User: The target is DNA topoisomerase IV from Cytophagales.

Target sequence: MLYLLSLILIGYTSFSTNTCQSIKSGTFKTVSHIEGAAPITTIIERVGDIQYERSEQLGAAYKFKVEWINDCTYTLTWLETIKDENNFGYPEEMVLTIEVLEVNADYYIQSASSNLFDDKIEGRVEIIK

Starting minibinder sequence: NNKKKVAFQVGDKIVVIKDADLFKFFLSILMKPSLDTDEALDLLERFKKKYPDKVAIFPVEEAEEKLEEIAKEE

Structure prediction before any mutation:
Amino acid sequence: MLYLLSLILIGYTSFSTNTCQSIKSGTFKTVSHIEGAAPITTIIERVGDIQYERSEQLGAAYKFKVEWINDCTYTLTWLETIKDENNFGYPEEMVLTIEVLEVNADYYIQSASSNLFDDKIEGRVEIIK
Amino acid sequence: NNKKKVAFQVGDKIVVIKDADLFKFFLSILMKPSLDTDEALDLLERFKKKYPDKVAIFPVEEAEEKLEEIAKEE
Repeated sequence: MLYLLSLILIGYTSFSTNTCQSIKSGTFKTVSHIEGAAPITTIIERVGDIQYERSEQLGAAYKFKVEWINDCTYTLTWLETIKDENNFGYPEEMVLTIEVLEVNADYYIQSASSNLFDDKIEGRVEIIK
Repeated sequence: NNKKKVAFQVGDKIVVIKDADLFKFFLSILMKPSLDTDEALDLLERFKKKYPDKVAIFPVEEAEEKLEEIAKEE
């Protein structure tokens, strides 16, 4: 009986701890529809203070520095362009601020803003297990 | 040279971004969240409102005429 209550409390504390903590590392996916029937898929890999992003449709891959400024907000700063087959480039002086607004088992909602533009863009990011 | 123009289709609209830095910003944002067609168009309409000389948006049915006019702006 006491052993069962301890398991419940451990499970509860793990579940009730910072949900933004669960996405500080992992693999994520976004799908955006900007070219008719050919959606743009981005795979995001966040590990420690590094984030990789790649899209086959764009022929692009980038490496970023991740800095968490509070439990649910982090910045992305460009570190390296790994692939840029279409010579799009990247705005190297841009710093994105990502605020995580909601986390659940399958996706999280974020708000992105930058030092270059005043707008905030909200959107969904899929969590890949 | 910031005069590079990029044209692409989103839904039933053609979008032309006439500024290379704005296009790079659009791509960087597009990769972060998932956007459907309506959300992507809403974002691009906001860019057009803020930077009217850098963004053109028109129906795909007008593409031949409008793209020719934009190409002549050089």

Advisor: All structures and binding changes described here are a computational model's predictions, not experimental observations.

User: Take the starting binder as the baseline. Its Leu43, in helix 2, rests against target Ile121. What does p.Leu43Glu do?

Advisor: The variant ranks worse, so the baseline stays. The model cannot place it reliably on the target, leaving its contacts unknown. A charged carboxylate probably makes a poor neighbor for the hydrophobic isoleucine.

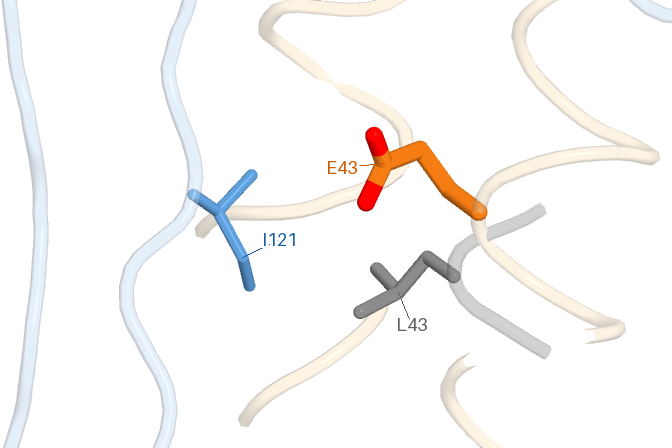
Close-up of p.Leu43Glu near target Ile121, with the old side chain gray, the new one orange and the target residue blue. Here and below, any dashes link polar atoms that lie close in one sampled model; the text counts only contacts that most of the models share.

User: What about p.Lys32Arg, p.Leu43Met and p.Lys50Asn together? Binder Lys32, in helix 1, forms a salt bridge with target Glu53 and lies along target Leu76 and Leu96. Binder Leu43 touches target Ile121, and binder Lys50 pairs with target Asp119.

Advisor: This combination comes out behind in the prediction and is dropped. No dependable bound structure emerges. Disturbed salt bridges may contribute, but no single mutation can be blamed.

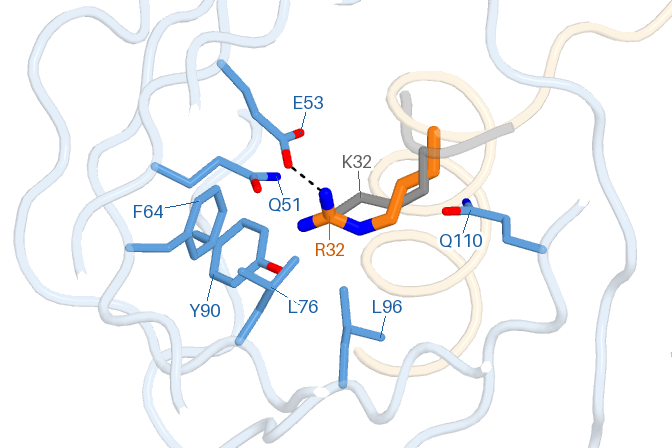
The p.Lys32Arg site, with target Glu53, Leu76 and Leu96.

User: And p.Met31Leu with p.Asp36Ser? Binder Met31, in helix 1, sits among target Thr42, Glu53, Leu58 and Tyr62, while binder loop residue Asp36 grazes target His33.

Advisor: It is expected to be a weaker binder and is not kept. Its placement is uncertain. Branched leucine may fit poorly where flexible methionine lies, though the loop mutation could also matter.

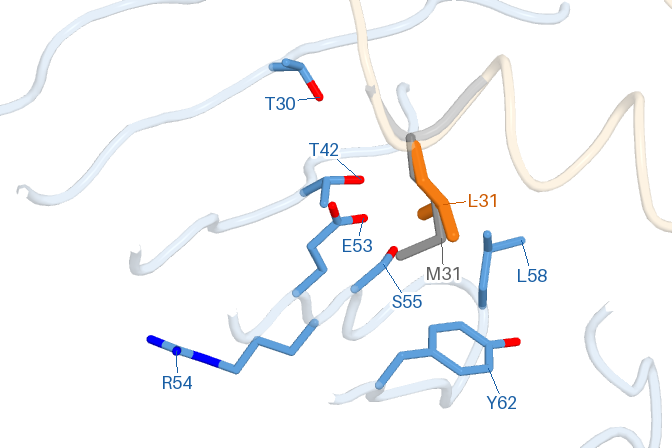
A view of p.Met31Leu among target Thr42, Glu53, Leu58 and Tyr62.

User: How do p.Pro33Asp and p.Ser34Thr fare? In the binder's loop, Pro33 touches target Gly123 and hydrogen-bonds through its backbone to target Ser32. Binder Ser34 touches target Thr30 and bonds to the target backbone at Val31 and Arg124.

Advisor: The pair ranks far better and becomes the baseline. Binder Asp33 adds a hydrogen bond to target Gln110, while Thr34 keeps serine's bonds and presses against target Val31 and Arg124. The loop plausibly fits more snugly, although the two contributions cannot be separated.

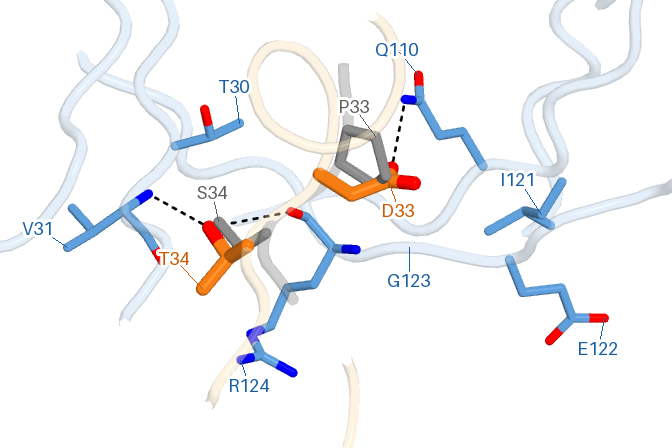
Mutations p.Pro33Asp and p.Ser34Thr beside target Val31, Gln110, Gly123 and Arg124.

User: Consider p.Asp19Phe, p.Phe25Gln and p.Lys32Tyr. Binder Asp19 brushes target Phe117. Binder Phe25, in helix 1, nestles among target Met94, Leu96, Ser114, Phe117 and Ile121, and binder Lys32 pairs with target Glu53.

Advisor: These are computed to be highly unfavorable, and the baseline stands. The model finds no convincing complex. Putting a polar amide in a hydrophobic pocket and removing a salt bridge are both plausible causes.

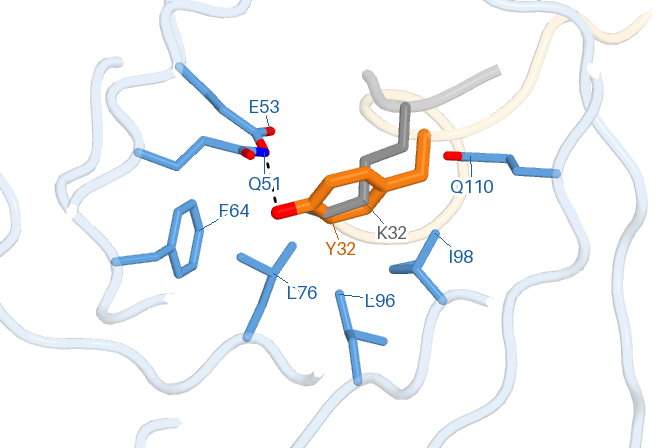
Close-up of p.Lys32Tyr with target Glu53, Leu76, Leu96 and Gln110.

User: What about p.Met31Ser alone? The methionine now contacts target Thr42, Glu53, Arg54, Leu58 and Tyr62.

Advisor: It is expected to be a much weaker binder, so methionine stays. Serine preserves the backbone hydrogen bonds to target Thr30 and Thr42 but packs only against Thr42. This suggests that the position's value lies in a side chain long enough to fill the pocket.

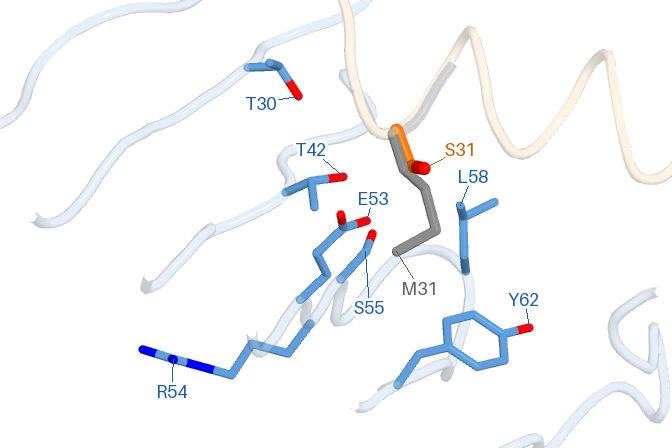
The p.Met31Ser site, with target Thr30, Thr42, Leu58 and Tyr62.

User: And p.Lys24Arg with p.Asp33Leu? Binder Lys24, in helix 1, lies against target Gly89, Tyr90 and Pro91. Binder Asp33 bonds to target Gln110 and touches Gly123.

Advisor: This variant comes out ahead in the prediction, and both mutations carry forward. Arginine adds a hydrogen bond to the backbone of target Phe88. Leucine trades aspartate's side-chain bond for packing across target Gln110, Ile121, Glu122 and Gly123. Either could explain the gain, and that aspartate bond appears dispensable.

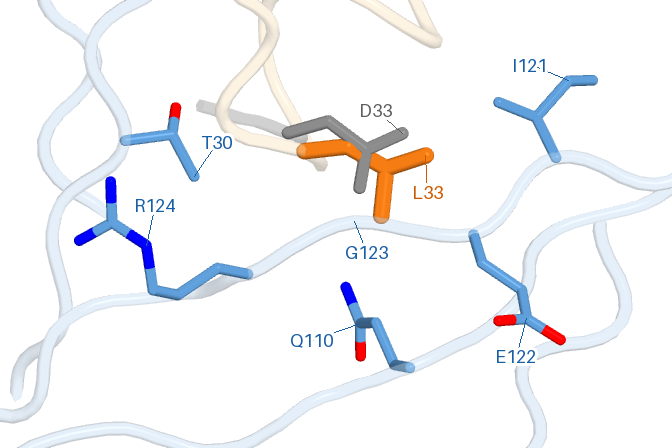
A view of p.Asp33Leu beside target Gln110, Ile121, Glu122 and Gly123.

User: Binder Arg46, in helix 2, forms a salt bridge with target Asp119 and bonds to the backbone of target Lys120. What does p.Arg46Lys do?

Advisor: It ranks about the same, and the baseline keeps arginine. Lysine makes no lasting target contact, but binder Lys50 gains a salt bridge with target Asp118, which may compensate.

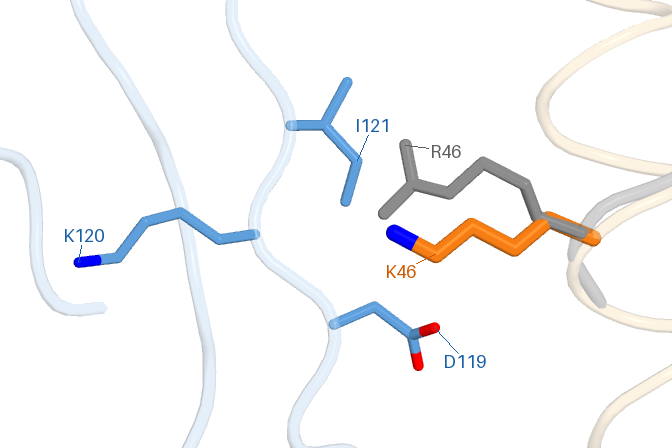
Mutation p.Arg46Lys near target Asp119, Lys120 and Ile121.

User: Binder Phe26, in helix 1, has no persistent contact with the target. How does p.Phe26Leu fare?

Advisor: It is computed to be unfavorable and is discarded. Leucine makes no stable contact either, so direct contacts do not explain the result. Several interactions shift elsewhere, hinting that the ring may support the binder's own shape.

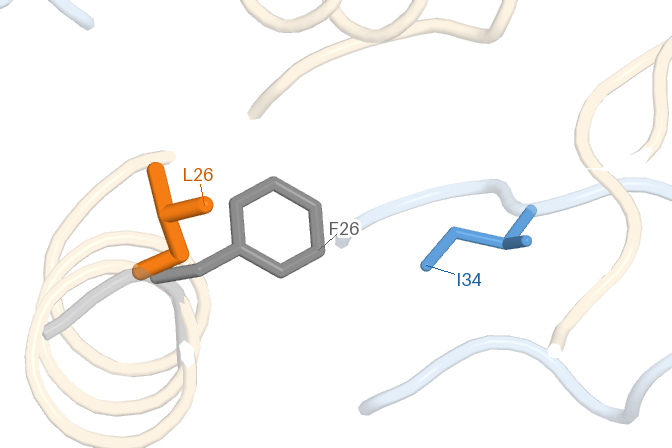
Close-up of p.Phe26Leu with target Ile34.

User: What about p.Ser28Gln? This helix 1 serine only skims target Tyr90, Met94 and Leu96.

Advisor: The variant is expected to be a stronger binder and becomes the baseline. Glutamine settles against target Tyr90, and binder Asp21 gains contact with target Pro91. The longer side chain probably spans a gap that serine leaves open.

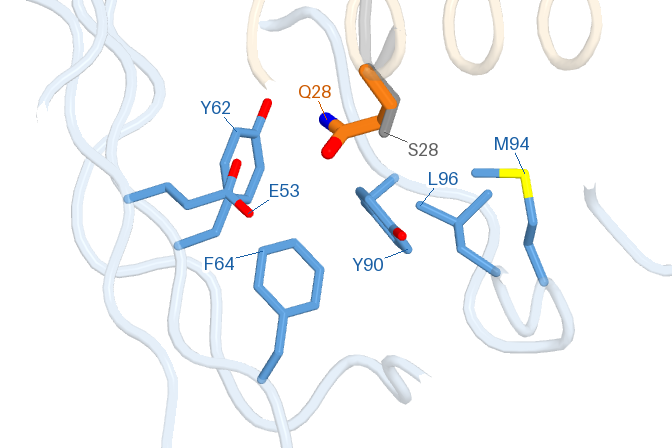
The p.Ser28Gln site, with target Tyr90, Met94 and Leu96.

User: Consider p.Val10Ala, p.Phe25Trp and p.Thr37Lys. Binder Val10, in strand 1, touches target Ile34, and binder Phe25 occupies the pocket around target Phe117. Binder Thr37, in helix 2, bonds to the target backbone at His33 and Glu35.

Advisor: Together they rank better, and all enter the baseline. Tryptophan extends to target Ala112 and Ser113 and hydrogen-bonds to target Asp119. Alanine hardly reaches the target, while lysine loses threonine's bonds but still touches target Glu35. Fuller pocket packing is one possible reason, but this variant does not isolate it.

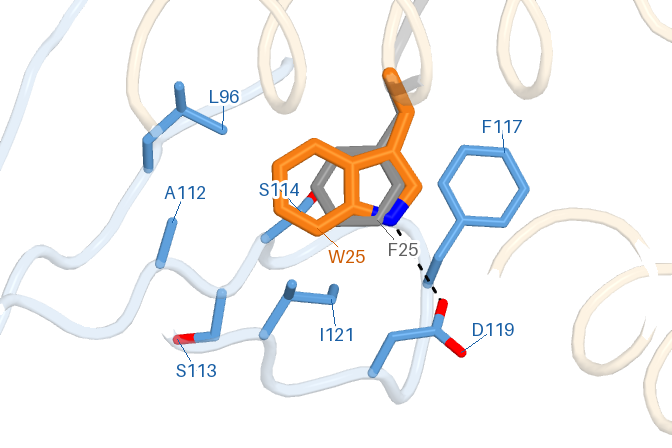
A view of p.Phe25Trp among target Ala112, Ser113, Phe117 and Asp119.

User: And p.Ala10Arg with p.Lys32Gln? Binder Ala10 grazes target Ile34 and Glu35. Binder Lys32 still pairs with target Glu53 alongside Leu76 and Leu96.

Advisor: The pair comes out behind in the prediction and is dropped. Arginine gains a salt bridge with target Glu35. Glutamine hydrogen-bonds to target Glu53 but loses the charge pairing and the contact with target Leu76. Those losses, or shifted contacts at binder Arg24, may outweigh the new bridge.

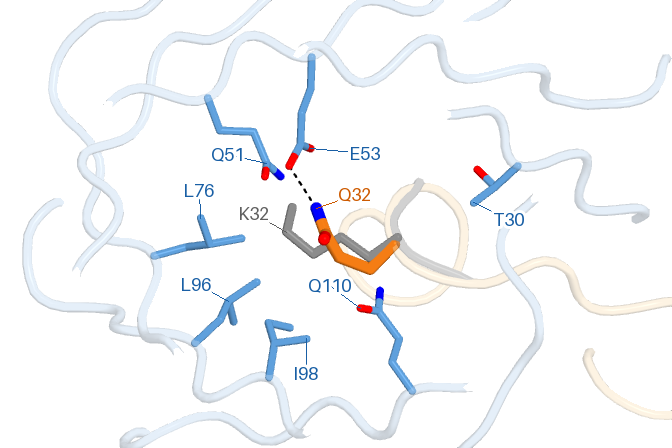
Mutation p.Lys32Gln beside target Glu53, Leu76 and Leu96.

User: What do p.Leu35Ile and p.Lys50Pro do? Binder loop residue Leu35 bonds through its backbone to target Ser32 and His33. Binder Lys50, in helix 2, pairs with target Asp119 and bonds to the backbone of target Asp118.

Advisor: They come out level in the prediction, leaving the baseline unchanged. Isoleucine preserves the backbone bonds, while proline scarcely meets target Asp119. The lysine's salt bridge therefore seems to contribute little here.

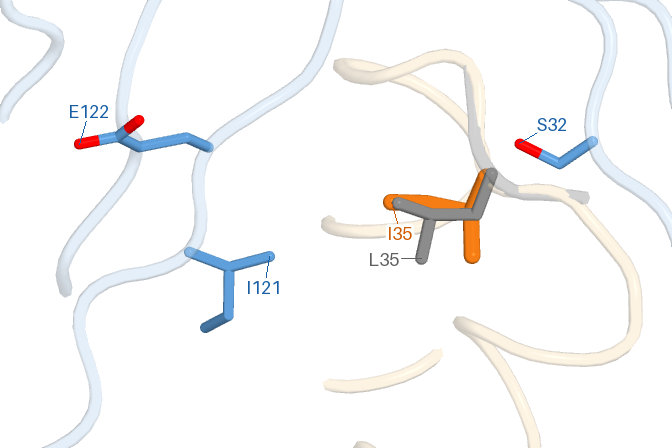
Close-up of p.Leu35Ile with target Ser32, Ile121 and Glu122.

User: What about the reversal p.Trp25Phe? The tryptophan fills its pocket out to target Ala112 and Ser113 and bonds to target Asp119.

Advisor: It ranks about the same, so tryptophan stays. Phenylalanine gives up those contacts but retains target Met94, Leu96, Ser114, Phe117 and Ile121. Either aromatic ring apparently suffices, so the earlier gain may owe more to the mutations at binder positions 10 and 37.

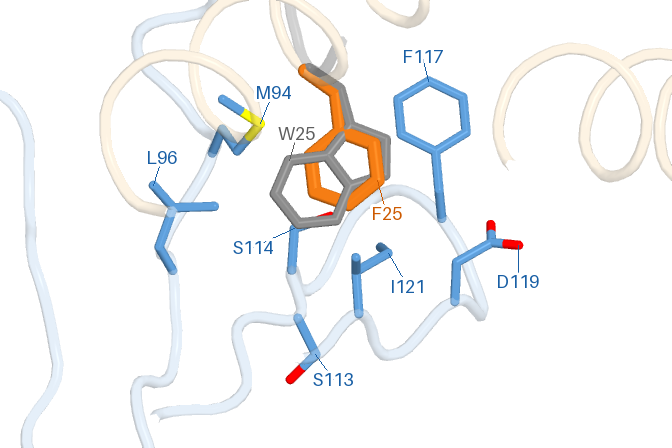
The p.Trp25Phe site, with target Met94, Leu96, Phe117 and Ile121.

User: How do p.Trp25Leu, p.Gln28Phe and p.Leu35Thr fare? Binder Trp25 sits in that pocket, Gln28 leans on target Tyr90, and the binder's backbone at Leu35 bonds to target Ser32 and His33.

Advisor: The variant ranks far worse and is set aside. In the pocket, leucine reaches only target Met94 and Phe117. Phenylalanine spreads over target Tyr62, Tyr90, Pro91 and Met94, and threonine adds a backbone bond to target Val31. An underfilled pocket is a likely cost, though the other mutations may share responsibility.

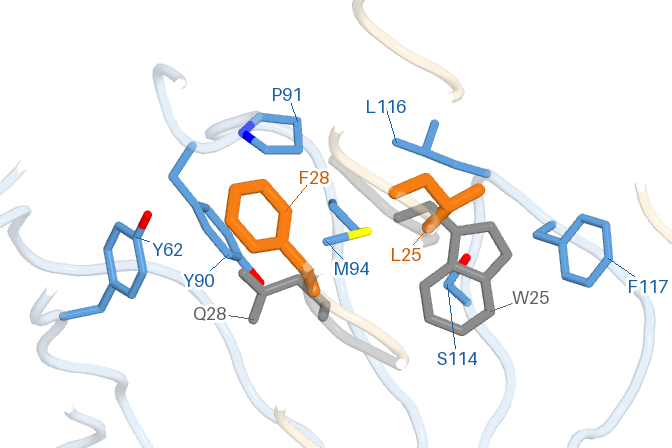
Mutations p.Trp25Leu and p.Gln28Phe among target Tyr62, Tyr90, Met94 and Phe117.

User: And p.Thr34Val with p.Leu35Lys? Binder Thr34 hydrogen-bonds to the target backbone at Val31 and Arg124, and binder Leu35 makes its backbone bonds to target Ser32 and His33.

Advisor: They come out far behind in the prediction, and neither is kept. Valine retains the backbone pairing with target Arg124 but lacks the hydroxyl for threonine's other bonds. Lysine loses the bond to target Ser32 and gains one to the backbone of target Glu122. Since valine resembles threonine in shape, the missing hydroxyl is a plausible cause, although lysine may contribute.

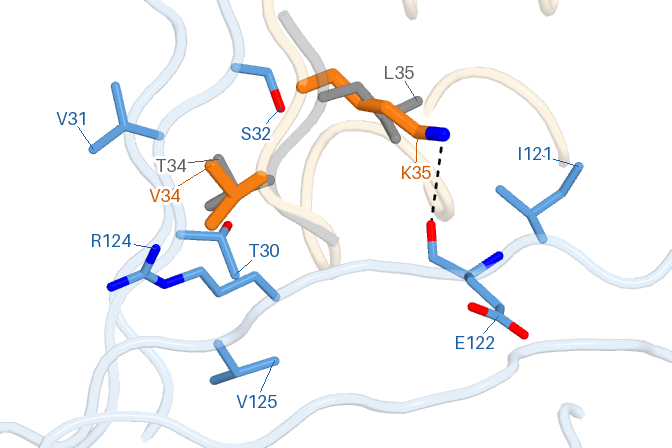
A view of p.Thr34Val and p.Leu35Lys with target Val31, Ser32, Glu122 and Arg124.

User: Consider p.Lys32His and p.Lys50Arg. These lysines form salt bridges with target Glu53 and Asp119, respectively.

Advisor: The pair is computed to be roughly neutral, and the baseline holds. Histidine hydrogen-bonds to target Glu53 and packs against it and target Leu76, while arginine maintains the bridge to target Asp119. A hydrogen-bonding side chain that also packs well may be enough at binder position 32.

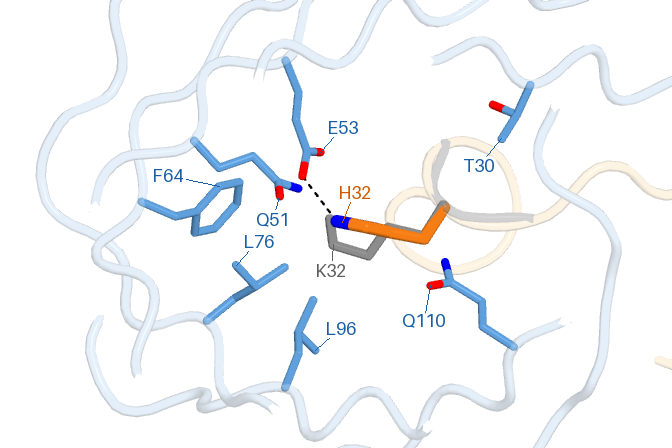
Close-up of p.Lys32His with target Glu53, Leu76 and Gln110.

User: What about p.Gly11Pro, p.Leu27Val and p.Leu43Val? Binder loop residue Gly11 pairs backbone to backbone with target Glu35. The leucines touch target Phe88 and Ile121, respectively.

Advisor: This variant is expected to be a weaker binder and is not adopted. Both valines keep those partners, but proline, which has no backbone amide hydrogen, touches target Glu35 without bonding. That loss may matter, as may binder Trp25 losing its packing with target Met94 and its bond to Asp119.

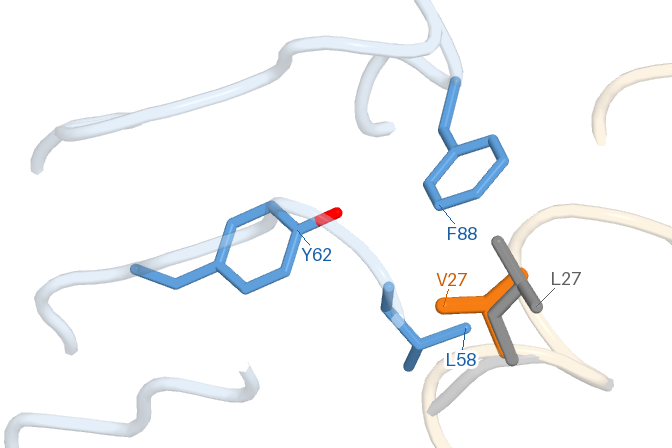
The p.Leu27Val site, with target Leu58, Tyr62 and Phe88.

User: Binder loop residue Tyr51 rests on target Phe117 and Asp119, and hydrogen-bonds to target Asp119 and the backbone of Asp118. What does p.Tyr51Leu do?

Advisor: It ranks on a par with the baseline, which keeps tyrosine. Leucine retains only the packing against target Phe117, suggesting that these polar contacts add little, perhaps because water can replace them.

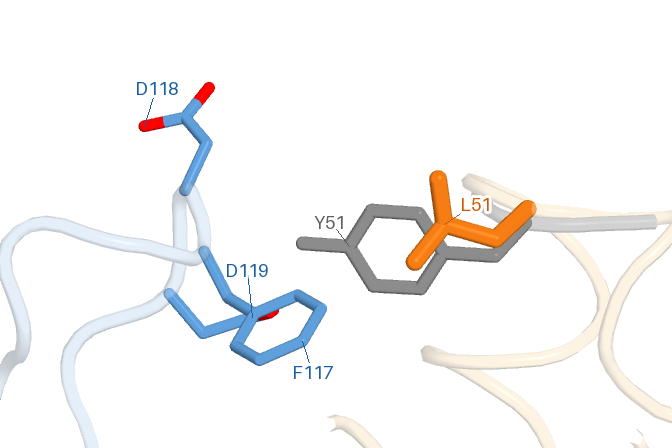
Mutation p.Tyr51Leu beside target Phe117, Asp118 and Asp119.

User: Which design ranks best overall?

Advisor: The current baseline does, carrying p.Val10Ala, p.Lys24Arg, p.Phe25Trp, p.Ser28Gln, p.Pro33Leu, p.Ser34Thr and p.Thr37Lys. It is expected to be a much stronger binder than the starting design, and its interface is modelled with confidence.

Its sequence is: NNKKKVAFQAGDKIVVIKDADLFRWFLQILMKLTLDKDEALDLLERFKKKYPDKVAIFPVEEAEEKLEEIAKEE

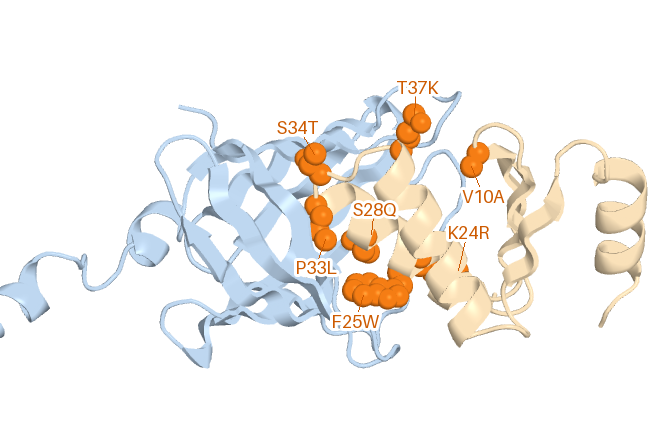
The whole final complex, with the target pale blue, the binder pale orange and side chains that differ from the start as orange spheres.

User: What does this target want from a binder?

Advisor: The predictions favor an interface carried by binder helix 1 and the following loop. They prefer an aromatic ring at binder position 25, in the pocket lined by target Met94, Leu96, Phe117 and Ile121, and methionine at 31, against target Leu58 and Tyr62. Binder position 32 suits lysine, or apparently histidine, bonding to target Glu53 while packing against Leu76. Glutamine is favored over serine at 28, and phenylalanine over leucine at 26.

In the loop, the predictions favor a hydroxyl at binder position 34 and intact backbone bonds to target Ser32, His33 and Arg124. Binder Leu33 and Arg24 are favored as a pair. Polar contacts from binder positions 46, 50 and 51 around target Asp119 look replaceable.

The predictions argue against serine at binder position 31 and glutamate at 43. Less directly, since the evidence comes from combined mutations, they also discourage a smaller or polar replacement for the ring at 25, loss of the hydroxyl at 34, and proline at 11, where the backbone bonds to the target.